Substitutions in an antibody Fv against the RimO TRAM domain

The target is the TRAM domain of ribosomal protein uS12 methylthiotransferase RimO from Lawsonia intracellularis.

Target sequence: KNFVGKRLSLIVDNVHPEWPELYTGRAWFQAPEVDGMVYISGPNIKPGELIEADIMESHSYDLVALADS

Starting heavy and light chains, each numbered sequentially: VH: EVQLVQSGAEVKKPGESLKISCKGSGYNSPLYKDGWVRQMPGKGLEWMGLINNLLDKIEYSPSFQGQVTISADKSITTAYLQWSSLKASDTAMYYCARSTIIRKELRVSWGQGTLVTVSS VL: DIVMTQTPLSSPVTLGQPASISCRSSQSLQLSSGKNSLSWLQQRPGQPPRLLIYEGSKRASGVPDRFSGSGAGTDFTLKISRVEAEDVGVYYCMQKLRYPLTFGGGTKVEIK

In silico complex, binder last:
């Protein structure tokens, strides 16, 4: 399924252990086949938040998302 | 597999400018960052800074802030390290390293190094 | 800045014997997830560095299983179970928790 160009609600889990200021998270229940990681970048991101972000890239089962500034 | 090819060795005089390059080939993803590392002769590794491809954001080590300029041209997947006025103390090997994440695995590729020699 | 301290500075080792390298950070590198933002690099003579271990204990692709990383928080260890001639070089720890990224001072492994 192609999510690139769509805006999704994401749950922010943690900052990435190898990449400061890059966050990992999960997509909402409406996309259950996306059980890989969502890599989230943008301002004012905190673990535990539910945020909205634009999907910029899809890679196998993982997504790259950019949150609004 | 990502491959990084750096520009060739340079012999320069103090006061001259220099821009060295690190060109990536292979896998392309917007999720990568290109870092620069200095190694002075006989010494250890020093992190100089990086450019984050996704955010177009540059992070500098405080030791190198204002001493060099890091930049990139994403259209040719190339990162740059630049001095406006070289000093003899800039004599060193300079490495670039590209970090990316593929299928949740960290992948780091290193360039072959660019030897910069600054002497009168 | 997070200071990384490595010991020993030099580790001469008989072929086939184990080597152990210690790395200590000035601040905890452990995230709330339990993961540690610590990498180990190998630099063979005349070559660029190479990633060996990331997240404290995960081997990078293509790295032999004689290399292992352990530890958490502020204390980390790289072990080579049976040193081979190709393992000669300098090993660096590197923290990736916070900018600026910082390296340890290096540990030279050599055959005696």

All structures here are computed, and every statement about binding rests on a prediction of the interface rather than a measurement.

Trial 1. Light L31→Q leaves predicted affinity about the same. In CDR-L1, the leucine rests against target V15 and P17. Glutamine keeps the proline contact and trades the valine for a hydrogen bond to the backbone of target H16, apparently an even exchange. The starting design remains the baseline.

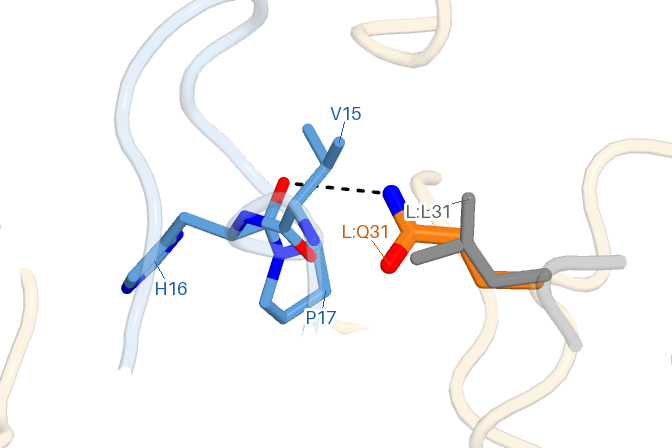
Light L31→Q beside target V15, H16 and P17, with the old side chain gray, the new one orange and target residues blue. Each close-up shows one of several predicted models, with close polar atoms joined by dashes; the text goes by what most predictions agree on, which may be fewer bonds.

Trial 2. Heavy K104→L, in CDR-H3, is expected to reduce affinity and is dropped. The lysine lies against target M37 and D62, but the variant cannot be placed reliably on the target, so its contacts are unknown. A branched, nonpolar side chain may sit poorly beside the aspartate.

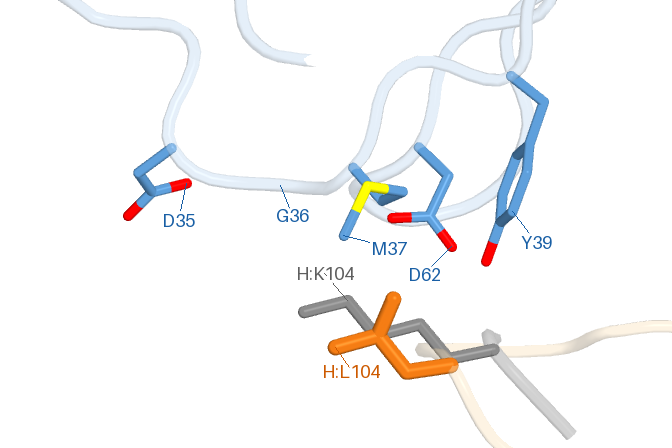
Heavy K104→L with target M37, Y39 and D62.

Trial 3. Light E55→M ranks level with the baseline and is not kept. Either residue at this CDR-L2 position touches target P17 and E18 and makes a backbone hydrogen bond to the latter. That bond needs no acidic side chain, which may explain the tolerance.

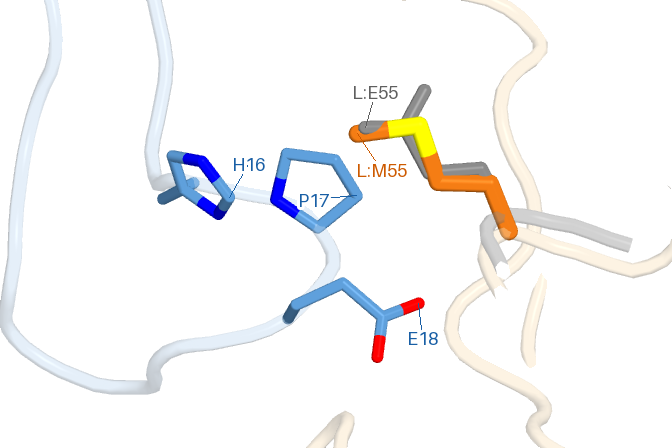
Light E55→M near target H16, P17 and E18.

Trial 4. With light L31→Y, predicted affinity is lower, so leucine stays. The tyrosine variant yields no dependable model of the complex. Since leucine and glutamine both fit beside target P17, a rigid aromatic ring may simply be too large there.

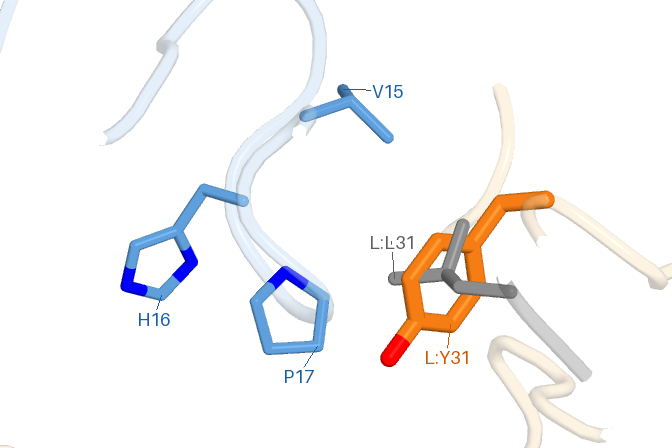
Light L31→Y beside target V15, H16 and P17.

Trial 5. Heavy P30→I is expected to enhance affinity greatly and enters the baseline. The CDR-H1 proline touches only target E57, whereas isoleucine also reaches target M56 and makes a backbone hydrogen bond to target E57. Replacing proline frees a backbone NH, so the gain plausibly combines hydrogen bonding with added nonpolar contact.

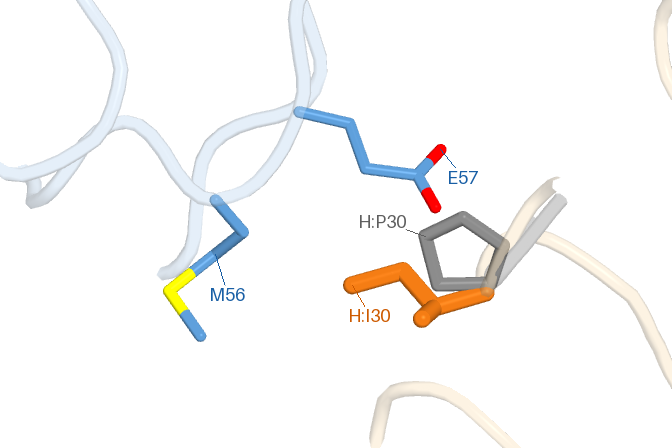
Heavy P30→I with target M56 and E57.

Trial 6. Heavy L31→I, heavy L106→N and light K96→V together rank lower and are discarded. Heavy I31 retains target W19, L22 and V64 but loses Y39. In CDR-H3, heavy N106 gives up the leucine's contact with target E18. That glutamate also loses its salt bridge to light K96 in CDR-L3 and its hydrogen bond to light S39. Any of these losses could contribute.

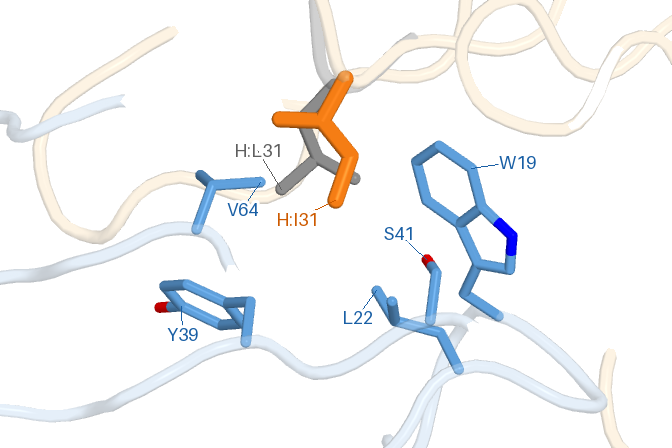
Heavy L31→I among target W19, L22, Y39 and V64.

Trial 7. Light K96→M makes little difference to predicted affinity, and the baseline stands. Methionine still lies along target E18 but cannot form the lysine's salt bridge. The charge therefore seems dispensable when a long side chain remains, perhaps because pairing the charges barely repays the cost of removing their water.

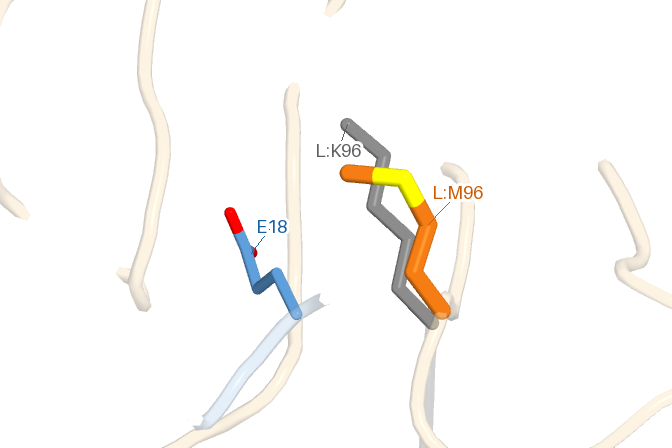
Light K96→M next to target E18.

Trial 8. Heavy L106→F is computed to be favorable and is carried forward. Leucine meets only target E18, while phenylalanine also reaches target H16, which heavy I101 stops touching. The broad ring probably covers this part of the target loop more fully.

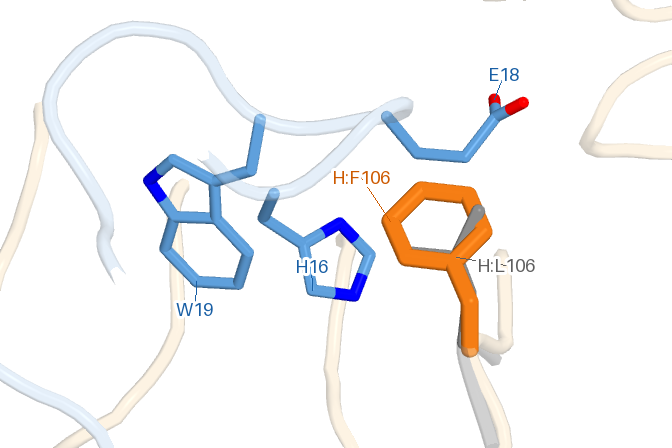
Heavy L106→F with target H16, E18 and W19.

Trial 9. Light S33→D leaves the ranking essentially unchanged and is not adopted. The CDR-L1 serine only grazes target N14, and aspartate forms a hydrogen bond to it. Such a bond may add little because water can satisfy both partners equally well.

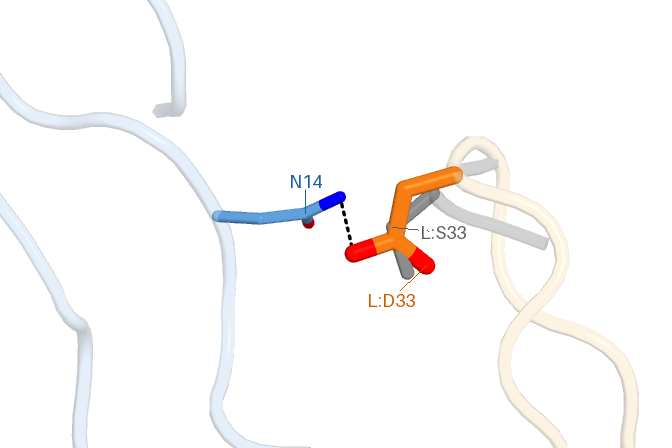
Light S33→D beside target N14.

Trial 10. Heavy L55→Y, in CDR-H2, gives about the same predicted affinity, so the baseline holds. Leucine contacts target E21 and S41, while tyrosine lies against target G42, P43 and L66. Heavy N52 and L54 take over at target S41. The contacts appear to be redistributed without net benefit.

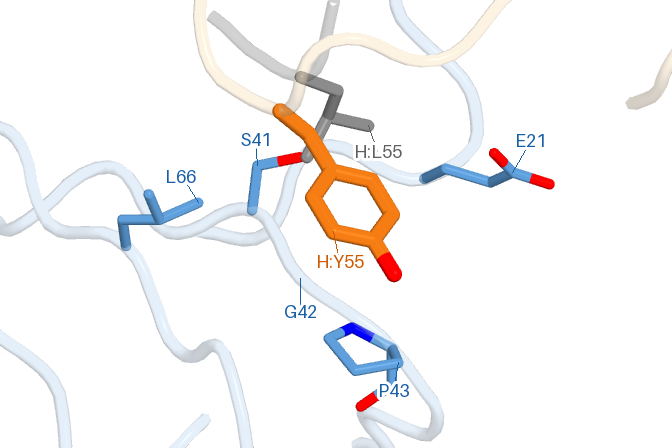
Heavy L55→Y among target E21, S41, G42, P43 and L66.

Trial 11. Heavy I30→N is computed to be unfavorable, and isoleucine is retained. Asparagine preserves the backbone hydrogen bond to target E57 but loses the close fit against target M56 and E57. This suggests that the nonpolar side chain matters in its own right, beyond the removal of proline in trial 5.

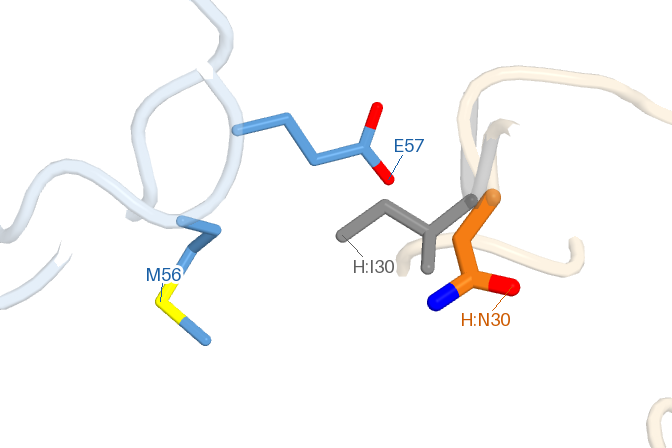
Heavy I30→N with target M56 and E57.

Trial 12. Heavy N28→S, heavy L55→Y and light K35→V jointly rank alongside the baseline, and none is kept. Heavy position 28 stays at the fringe of the interface, the tyrosine repeats its shift toward target G42, P43 and L66, and light V35 touches target P17 as the lysine does. Each substitution may be nearly neutral, though opposing effects could also cancel.

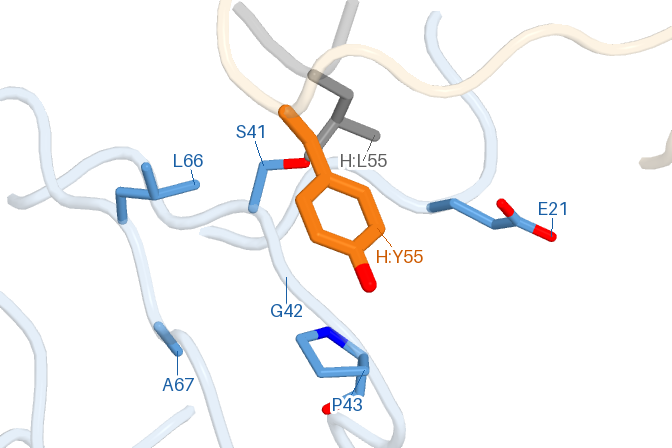
Heavy L55→Y near target E21, S41, G42, P43, L66 and A67.

Trial 13. With heavy N52→D, R103→G and K104→G, predicted affinity is slightly higher, and all three join the baseline. In CDR-H2, heavy D52 turns a faint contact with target W19 into a hydrogen bond. In CDR-H3, the arginine and lysine both lean on target Y61, whereas the glycines only skim target D62 and, for heavy G104, target Y39. The new bond or a more flexible loop could be responsible, but the trial does not separate them.

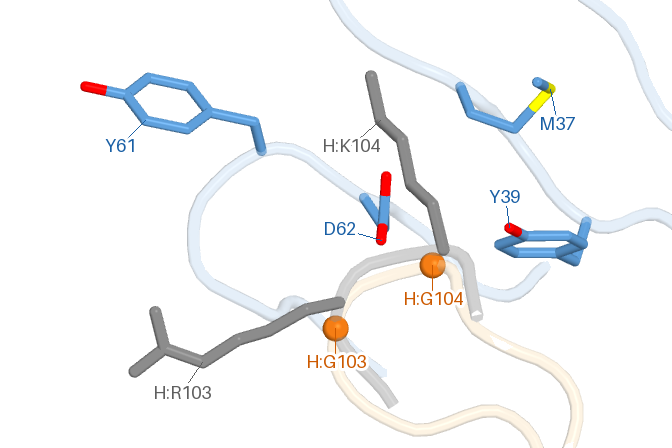
Heavy R103→G and K104→G with target M37, Y39, Y61 and D62.

Trial 14. Heavy K33→L is computed to be neutral and is left out. Both side chains rest on target W19 from CDR-H1. The lysine probably serves mainly through its hydrocarbon stem, a role that leucine can also fill.

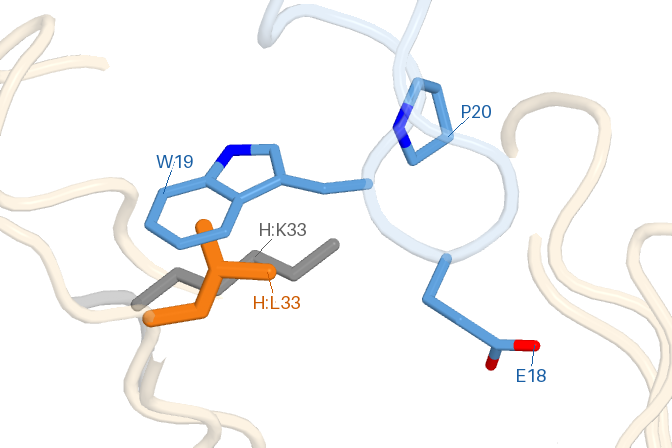
Heavy K33→L beside target E18, W19 and P20.

Trial 15. Heavy I30→N, heavy G103→L and light E55→L rank far lower as a set, leaving the baseline in place. Heavy N30 again holds only the backbone bond to target E57. Heavy L103 merely brushes target S60 and D62, and light L55 preserves the glutamate's contacts. Elsewhere, heavy D52 loses its bond to target W19. Trial 11 implicates the asparagine, but the larger drop here cannot be assigned to one substitution.

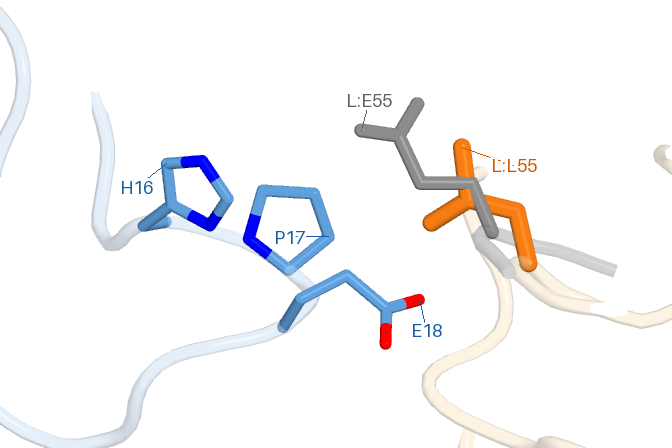
Light E55→L near target H16, P17 and E18.

Trial 16. Heavy S99→M is expected to leave affinity much as it is and is not carried forward. Methionine extends from CDR-H3 onto target W19, which serine hardly reaches, but the hydrogen bond from heavy D52 to that tryptophan disappears. The gain and loss may offset each other.

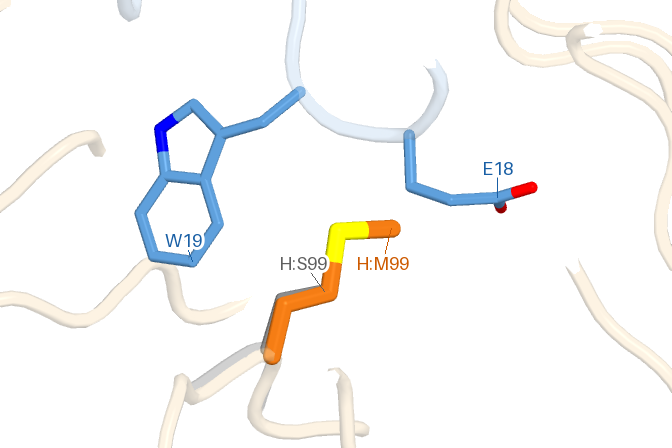
Heavy S99→M with target E18 and W19.

Trial 17. Heavy L31→R, heavy D52→I and light K96→D are expected to reduce affinity sharply and are rejected. No trustworthy arrangement of the complex emerges, so explanations rest on the old contacts. Arginine would bring charge among target W19, L22, Y39 and V64, isoleucine cannot make the aspartate's hydrogen bond to target W19, and light D96 could repel target E18. Their separate effects are unknown.

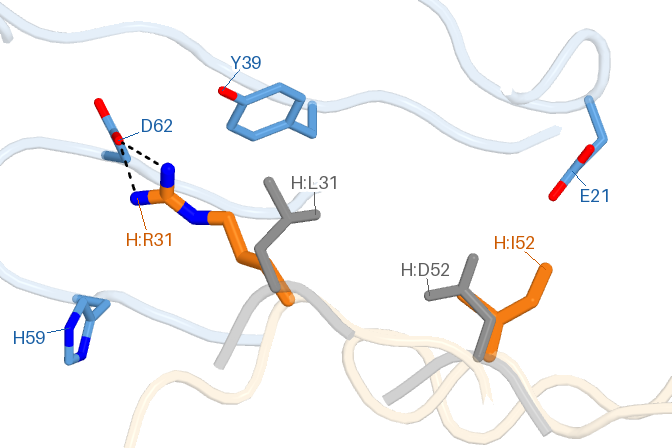
Heavy L31→R and D52→I, with the old binder laid onto the new pose, near target E21, Y39, H59 and D62.

The best design overall is the baseline from trial 13, carrying heavy P30→I, N52→D, R103→G, K104→G and L106→F with the original light chain. It ranks far higher than the start, and its interface is predicted with confidence.

Final sequences: VH: EVQLVQSGAEVKKPGESLKISCKGSGYNSILYKDGWVRQMPGKGLEWMGLIDNLLDKIEYSPSFQGQVTISADKSITTAYLQWSSLKASDTAMYYCARSTIIGGEFRVSWGQGTLVTVSS VL: DIVMTQTPLSSPVTLGQPASISCRSSQSLQLSSGKNSLSWLQQRPGQPPRLLIYEGSKRASGVPDRFSGSGAGTDFTLKISRVEAEDVGVYYCMQKLRYPLTFGGGTKVEIK

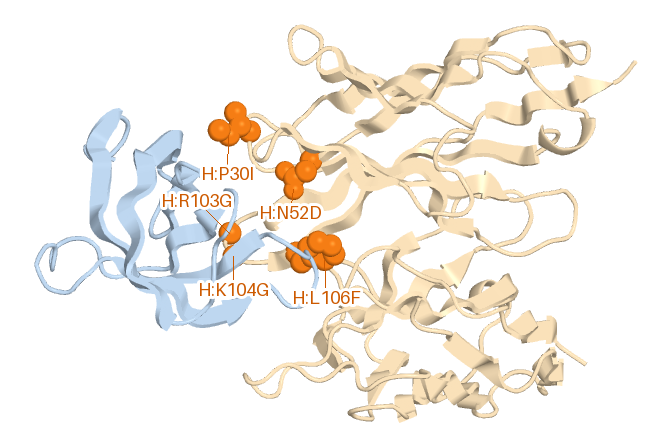
The final complex, with the target pale blue, the binder pale orange and side chains that differ from the start as orange spheres.

Against this target, the predictions most clearly favor well-placed nonpolar side chains. Heavy position 30 does best with isoleucine, which covers target M56 and E57 and leaves its backbone free to hydrogen bond. Heavy position 106 favors an aromatic ring against target H16 and E18. Target W19 is surrounded by heavy L31, K33 and I101, with a hydrogen bond from heavy D52. That aspartate and the glycines at heavy 103 and 104 are supported only as a group, and only slightly.

The light chain holds target P17 and E18 through light L31, K35, S37, S39, Y54, E55 and K96. The predictions tolerate methionine at light 55 or 96, so neither charge appears essential, and new hydrogen bonds from light 31 or 33 bring no clear gain.

The predictions disfavor proline or asparagine at heavy 30, tyrosine at light 31 and leucine at heavy 104. Placing charge in the nonpolar patch around heavy 31, or an acid at light 96 facing target E18, also looks risky, although that evidence comes only from combined substitutions.